The target is the chaperone protein papD from Providencia rettgeri.

Target sequence: MNIVFTGDKEQLPKDREKLYYLNSKVIPSLTEQEQKIDNALLISTTTKIKLIVRPSEIKGNSFESYKDLKCSYENNKLRIDNPTPFYMNLVSLTINGIEVSKAETIAPKTFIHINNNDKSKKLFFNFINDYGVQIKNIQCNFV

Starting binder sequence: DRLLRRFRSERGGLRHEVSLYETDDPDYPLRLVYRVTDADDNELSRQEFRIPPGYEVLYTFNGHILNFVQ

Backbone model:
């Protein structure tokens, strides 16, 4: 499969990051010996790679952008607002020490909801920075 | 053109390779190529992103973000 993206159209914003996924779906070829196995299983693999395209003139600091996240409760759901122009790549989200999500990606200038039976403000997460380093045990700022 | 960064990882008997190039094309100074090859070096998949001036790229592989800084 050969796919070419050309990113100069209306698809690339100048004020925020844009996310693309690079997908591959491949089915490994079986050798003649593997084809003789009575229960041979064809295992297809799909790989997603996130590609983030960032305007060079973007405002703000991507390494500290997690500090601008705002948490609140809305109709028995936890709401996490990302007011920044950066994608928020969060992992290991916990409330009262109980994992509520393994990973979240929050688009620039938007929000997500997480179902939660508890209105605790002890929400913690790890942030993945531009170098792939996890900044651990960050407590969300509640509004 | 000029290779800036390449990352390889093996998963499921397949080689995953992401390569970022600087090009001489003023309309697309950066080009990112993602290849998947098998053990015999047969290319199973290829994707190419051409990036216009004024942008930089980051990508994740195996859950980690890797930055290609221009």
């Amino acid at each position: 499969m050969n796919i070419v993206f050309t990113g100069d159209k209306e698809q690339l914003p100048k004020d925020r990051e844009k996310l693309y996924y690079l997908n591959s779906k491949v089915i490994p070829s079986l050798t003649e010996q593997e084809q003789k196995i009575d229960n041979a299983l064809l295992i297809s693999t799909t790989t997603k790679i996130k590609l983030i395209v960032r305007p060079s003139e973007i405002k703000g600091n991507s390494f500290e952008s997690y500090k601008d996240l705002k948490c609140s409760y809305e109709n028995n759901k936890l709401r996490i607002d990302n007011p920044t122009p950066f994608y928020m790549n969060l992992v290991s989200l916990t409330i009262n020490g109980i994992e509520v999500s393994k990973a979240e990606t929050i688009a620039p200038k938007t929000f997500i909801h997480i179902n939660n039976n508890d209105k605790s403000k002890k929400l913690f997460f790890n942030f993945i920075n531009d170098y792939g380093v996890q900044i651990k045990n960050i407590q969300c700022n509640f509004v | 053109d000029r290779l800036l960064r390449r990352f390889r990882s093996e998963r499921g008997g397949l080689r995953h390779e992401v390569s970022l190039y600087e090009t001489d094309d003023p309309d697309y100074p950066l080009r990112l190529v993602y290849r998947v090859t098998d053990a015999d070096d047969n290319e199973l998949s290829r994707q190419e992103f051409r990036i216009p001036p004024g942008y930089e790229v980051l990508y994740t592989f195996n859950g980690h973000i890797l930055n290609f800084v221009q």

Every structure and binding effect described here was computed, and none was measured.

## Candidate 1: Y59F/L66D

Y59F/L66D raised computed binding and became the working design. The binder's Y59 had rested against target I49 and L51, whereas F59 kept only L51. Shedding a hydroxyl may have suited these nonpolar neighbors, although neither edit was tried alone. Binder position 66 merely traded a faint contact with target D130 for one with I128.

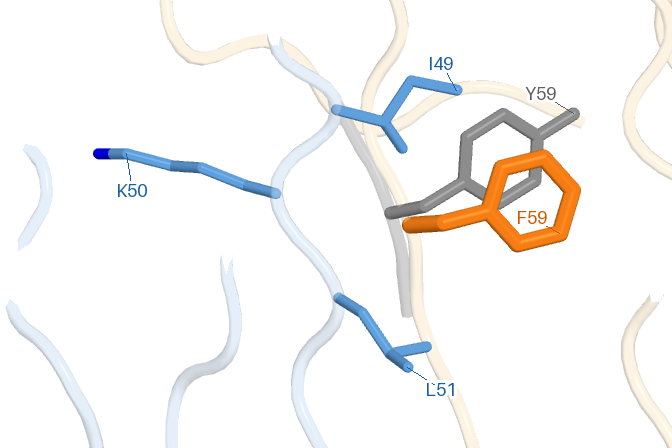
Y59F beside target I49, K50 and L51, with the old side chain in gray, the new one in orange and target residues in blue. Each close-up shows one of several predicted models, with close polar atoms joined by dashes; the discussion ignores those that don't recur across predictions.

## Candidate 2: F49I/Y55V

With F49I/Y55V, computed binding fell sharply, and the pair was discarded. Binder Y55 had hydrogen-bonded to the backbone of target L12 and P13 while lying against L12, V53, R54 and P55. Valine, short and without a hydroxyl, kept only the last three contacts. Binder I49 retained target F5 and L51 but lost Y20 and L22, so removing either aromatic ring could have contributed.

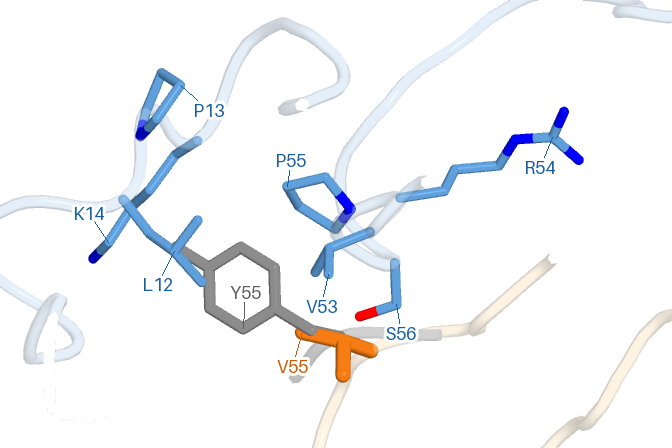
Y55V among target L12, P13, V53, R54 and P55.

## Candidate 3: I51E/N67E

I51E/N67E sent computed binding far down, leaving the working design as it was. Binder I51 had only grazed target V53, but E51 pressed against it, and placing a charge beside a nonpolar side chain may have been costly. Binder position 67 exchanged weak contacts with target I128 and G132 for one with I43, while binder Q47 lost target I3.

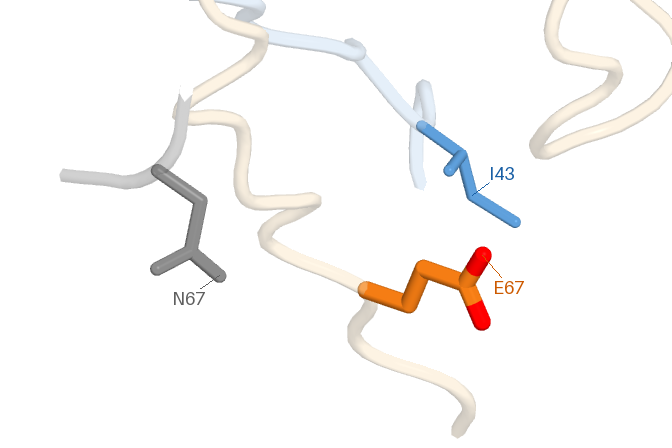
N67E near target I43, with the old binder overlaid on the new pose.

## Candidate 4: T60G/N62Y

Computed binding went up with T60G/N62Y, and both edits were carried forward. Binder N62 had hardly reached target K48, whereas Y62 lay against K50, N89 and I128. Binder G60, in this model, lacked the backbone hydrogen bond that T60 had made with target K50. The surface covered by the new ring plausibly outweighed that loss, though glycine's flexibility may also have helped.

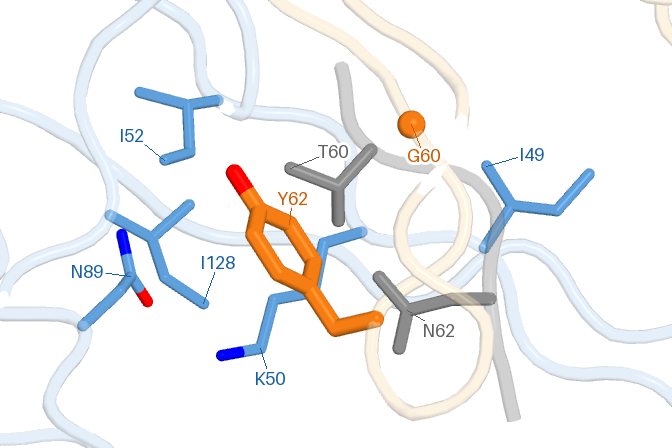
N62Y and T60G near target K50, N89 and I128, with the old binder overlaid on the new pose.

## Candidate 5: E48Q/P52K

E48Q/P52K left computed binding about level and was not kept. Binder Q48 lacked the backbone hydrogen bonds that E48 had formed with target I3 and F5, and binder K52 gave up proline's contact with target L12. Elsewhere, binder V18 and F61 picked up target I49 and I52, respectively, which may have offset the looser pairing with the target's N-terminal segment.

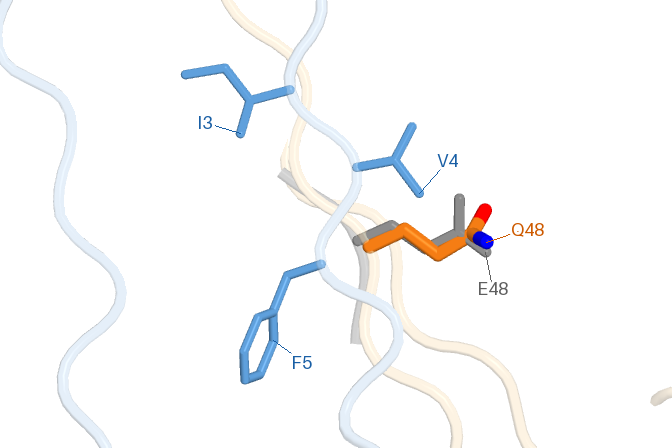
E48Q alongside target I3, V4 and F5.

## Candidate 6: E48I/L58M

After E48I/L58M, computed binding was essentially unchanged, so the working design stood. Binder I48 preserved the backbone bonds to target I3 and F5, as did binder M58 with target I52. Such bonds use main-chain atoms and can survive a change of side chain. The longer methionine also reached target R54 and D130, without evident benefit.

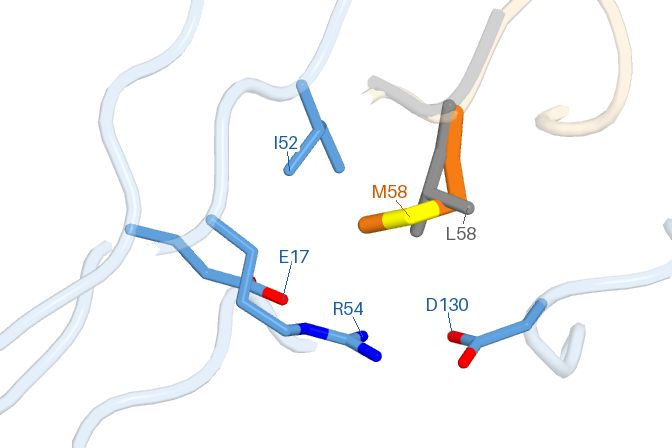
L58M with target I52, R54 and D130.

## Candidate 7: L30E/V69E

Computed binding held steady with L30E/V69E, and neither edit was adopted. Binder position 30 stayed off the interface. Binder V69 had also lacked a stable partner, but E69 formed a salt bridge with target K25 and a backbone hydrogen bond with S44. Salt bridges often barely repay the cost of removing water from their charges, and binder F49 also lost target L51; either might explain the flat result.

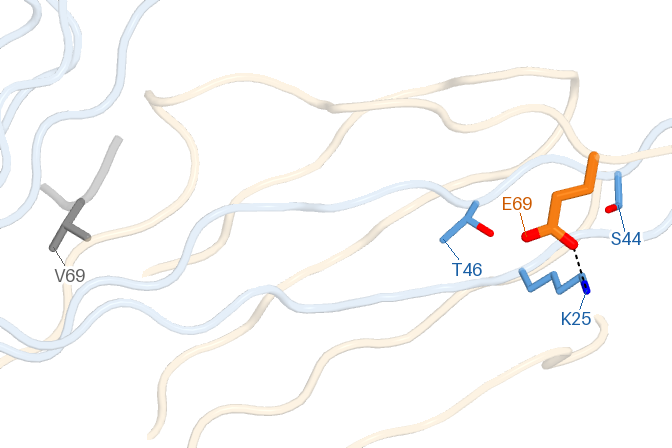
V69E near target K25, S44 and T46, with the old binder overlaid on the new pose.

## Candidate 8: Y55Q/I65F

Y55Q/I65F lowered computed binding and was set aside. Binder Q55 still touched target L12 and V53, but lost tyrosine's contacts with R54 and P55 and its hydrogen bonds to L12, P13 and S56. Binder position 65 had no stable contact before or after. Together with candidate 2, this suggested that the site preferred tyrosine's combination of a broad ring and a polar tip.

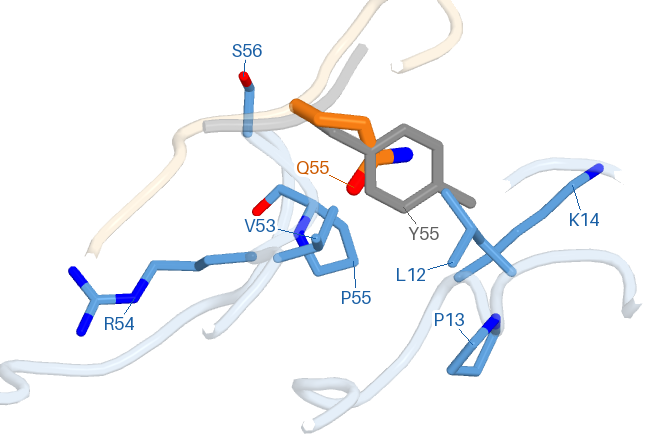
Y55Q among target L12, P13 and V53 through S56.

## Candidate 9: L32F/Q47H

L32F/Q47H made little difference to computed binding and was not retained. Binder F32 kept leucine's contact with target L51 and added L22. Binder H47 stayed against target I3 but lost glutamine's hydrogen bond to the backbone of N23. The extra nonpolar contact and the missing polar one may have canceled out.

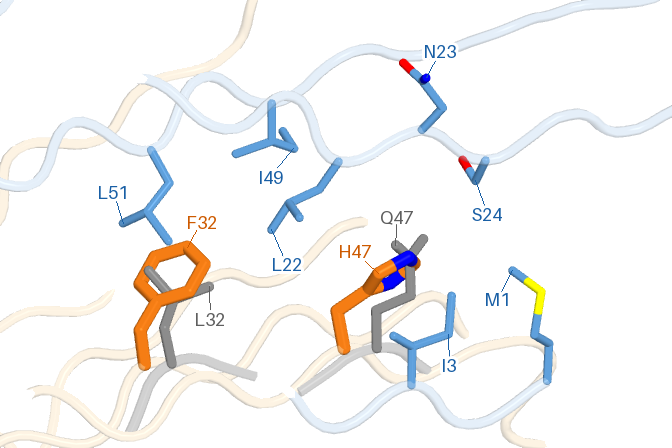
Q47H and L32F with target I3, L22, N23 and L51.

## Candidate 10: F61Y/H64N

With F61Y/H64N, computed binding rose, and the pair joined the working design. Neither old binder residue had held a stable contact. Now Y61 settled against target T47 and I49, a mixed polar and nonpolar patch plausibly suited to tyrosine, while binder N64 just brushed target A103. The contacts pointed toward position 61, but the two edits were not separated.

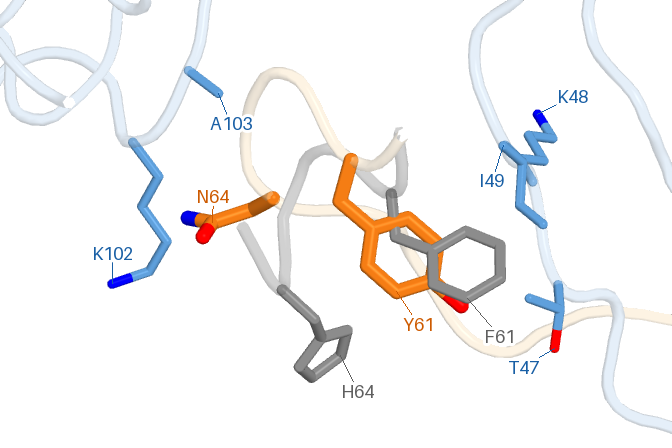
F61Y and H64N with target T47, I49 and A103.

## Candidate 11: L14I/F59Y

Computed binding went down with L14I/F59Y, so both edits were dropped. Binder position 14 still met target V26, and position 59 still met target L51, so their own contacts did not explain the decline. Nearby, binder Y62 lost its hydrogen bond to the backbone of target D130. The result agreed with candidate 1 in suggesting phenylalanine over tyrosine at position 59.

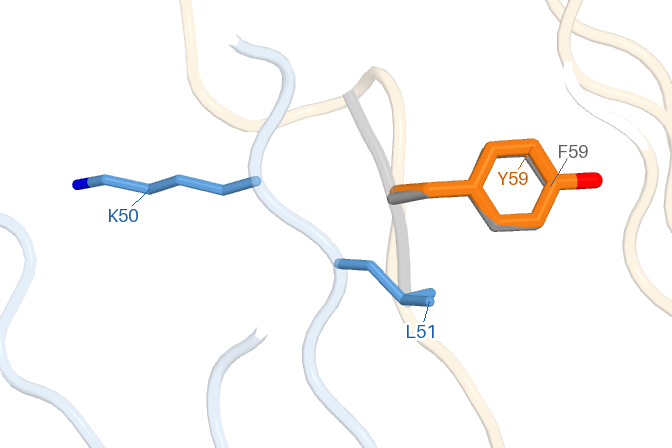
F59Y beside target K50 and L51.

## Candidate 12: V18L/Q47R

V18L/Q47R reduced computed binding and was rejected. Binder L18 touched target L22 and I49, just as valine had. Binder Q47 had nestled against target M1 and I3, whereas R47 only skimmed N2 and N23. The long, charged arginine may have fitted poorly there, although crowding by the larger leucine could not be excluded.

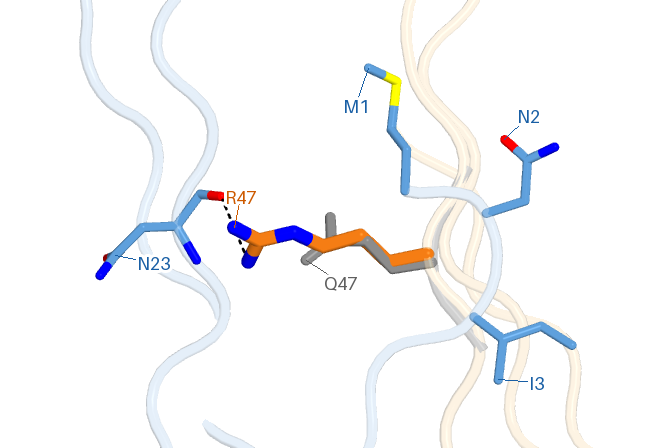
Q47R near target M1, N2, I3 and N23.

## Candidate 13: F59L/Y61G

F59L/Y61G brought computed binding down, and the working design stayed in place. Binder L59 made only glancing contact with target K50 and L51, where phenylalanine had sat against L51, and binder G61 lost target T47 and I49. The binder shifted, and its Y62 lost the hydrogen bond to target D130. The two rings may have helped hold this stretch in position.

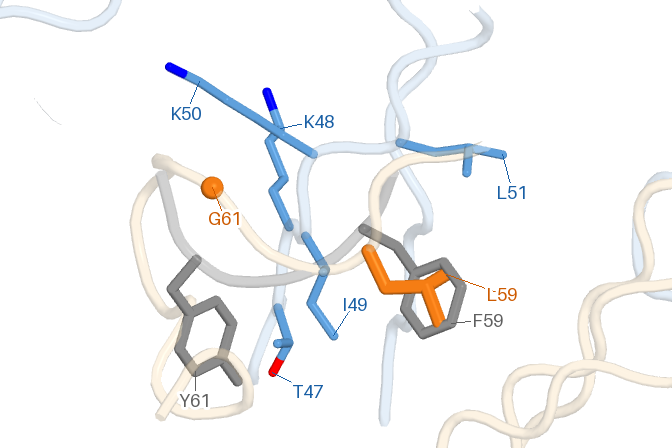
Y61G and F59L along target T47 through L51.

## Candidate 14: I51Q/F68H

Computed binding scarcely moved with I51Q/F68H, which was not carried forward. Binder H68 turned a loose approach to target T46 into close contact and a backbone hydrogen bond. Binder Q51 lightly touched target F5, L12 and V53, where isoleucine had had no stable partner. Neighboring binder P52 lost target L12, perhaps offsetting the gains.

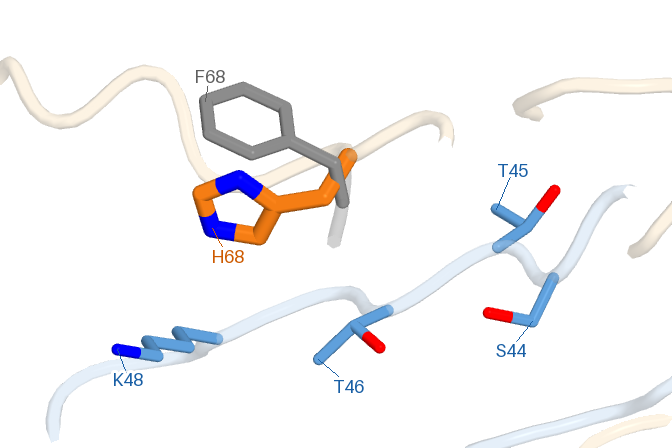
F68H beside target S44, T45 and T46.

## Candidate 15: V18I/F49I

After V18I/F49I, computed binding fell, and the edits were discarded. Binder I18 kept target I49 but lost L22. At binder position 49, isoleucine retained phenylalanine's contacts with target I3 and L22, adding F5 and a backbone bond to I3. The contacts thus gave no clear explanation, though both candidates containing F49I had now lost ground, as had both that enlarged binder V18.

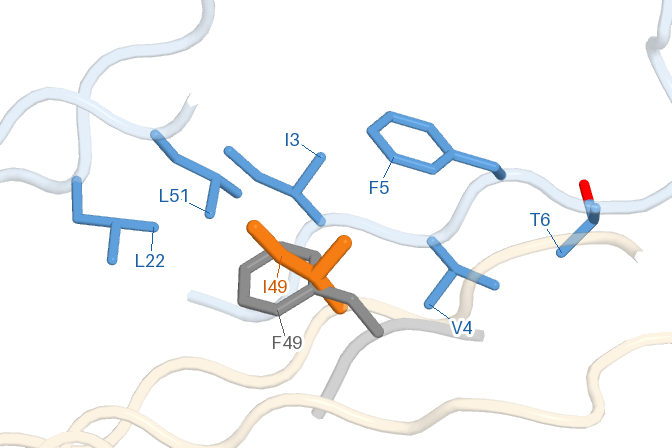
F49I with target I3, F5, L22 and L51.

## Candidate 16: G54A/Y62V

G54A/Y62V took computed binding down and was not adopted. Binder A54 preserved glycine's hydrogen bonds to target S56. Binder Y62 had spanned target K50, N89, I128, D130 and G132, with hydrogen bonds to K50 and D130, but V62 touched only target I52. Valine was probably too short to bridge that patch, consistent with the rise in candidate 4.

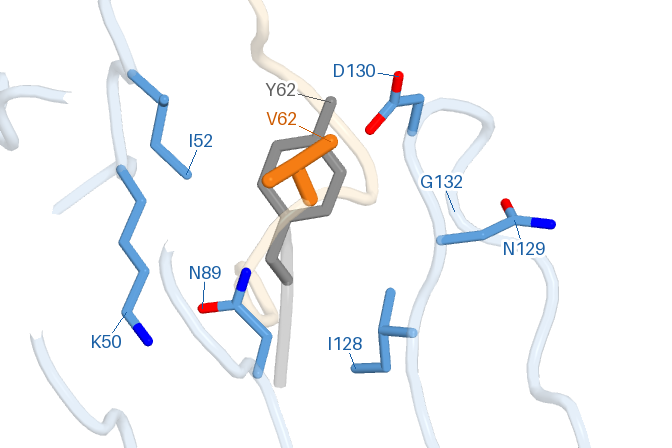
Y62V among target K50, I52, N89, I128, D130 and G132.

## Candidate 17: D27N/Y55E

With D27N/Y55E, computed binding dropped steeply, and the working design was retained. The binder could not be placed reliably on the target, so its new contacts were unknown. Binder D27 had made no stable contact, whereas Y55 had linked target L12 and P13 with V53 through S56. Losing that tyrosine was the likelier cause, in line with candidates 2 and 8.

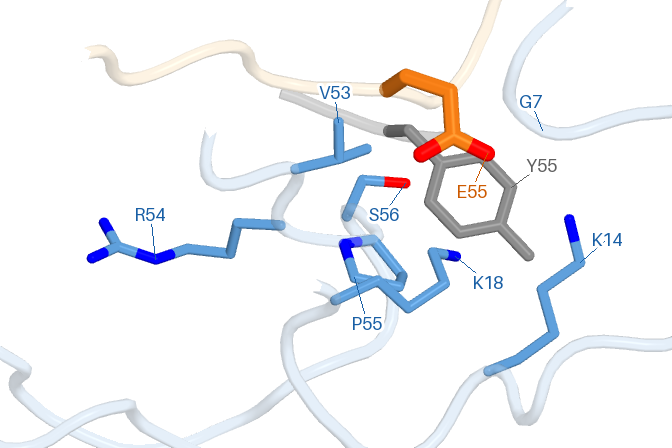
Y55E with target K14, K18 and V53 through S56.

## Candidate 18: F49H/R50H

F49H/R50H left computed binding much the same and was not kept. Binder H49 held on to target I3 and exchanged L22 for V4, while binder L32 picked up target L22. Binder position 50 stayed marginal, grazing target F5 instead of T6 and G7. Set against the isoleucine candidates, this hinted that a flat ring suited binder position 49.

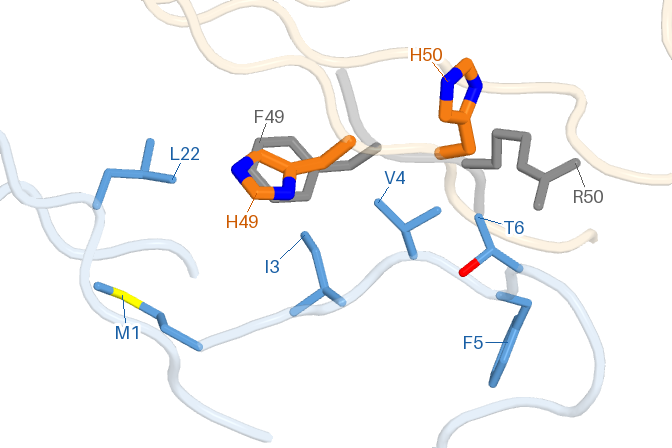
F49H and R50H near target I3, V4, F5, T6 and L22.

## The final design

Candidate 10 was the best overall, carrying Y59F/T60G/F61Y/N62Y/H64N/L66D. Its computed binding was far above that of the starting design, and its interface was predicted with confidence.

Final binder sequence: DRLLRRFRSERGGLRHEVSLYETDDPDYPLRLVYRVTDADDNELSRQEFRIPPGYEVLFGYYGNIDNFVQ

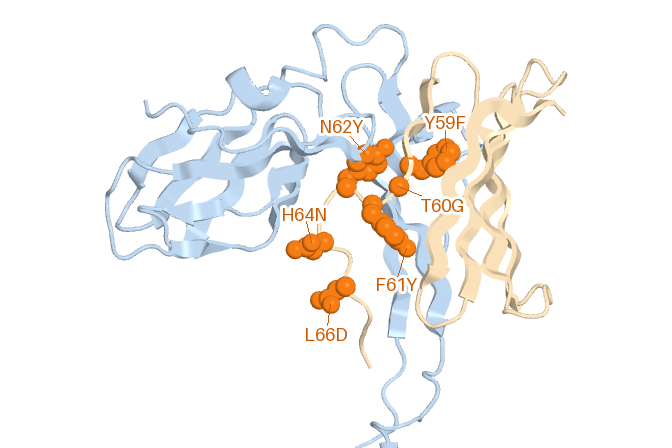
The whole final complex, with the target in pale blue, the binder in pale orange and side chains that differ from the start as orange spheres.

## What this target wants

The predictions favored a binder strand paired with the target's backbone, with binder G54, E56, L58 and G60 hydrogen-bonded to target S56, R54, I52 and K50, respectively. Aromatic side chains along this stretch appeared to carry much of the interface, although edits always came in pairs. The strongest cases were binder Y55, reaching the backbone of target L12 and P13, and binder Y62, bridging target K50, N89, I128 and D130. Between them, the models preferred phenylalanine at binder position 59, against target L51, and tyrosine at 61, against target T47 and I49.

Binder V18, L32, Y34 and F49 covered a largely nonpolar surface formed by target I3, L22, I49 and L51. Here the predictions leaned toward a small hydrophobic side chain at binder position 18 and a ring at 49.

The edits to avoid, by these predictions, were those that removed the binder's rings at 55, 59, 61 or 62. More tentatively, so were arginine at 47 and the glutamate pair at 51 and 67. New contacts from the binder's tail, even a salt bridge, came with no net rise in computed binding.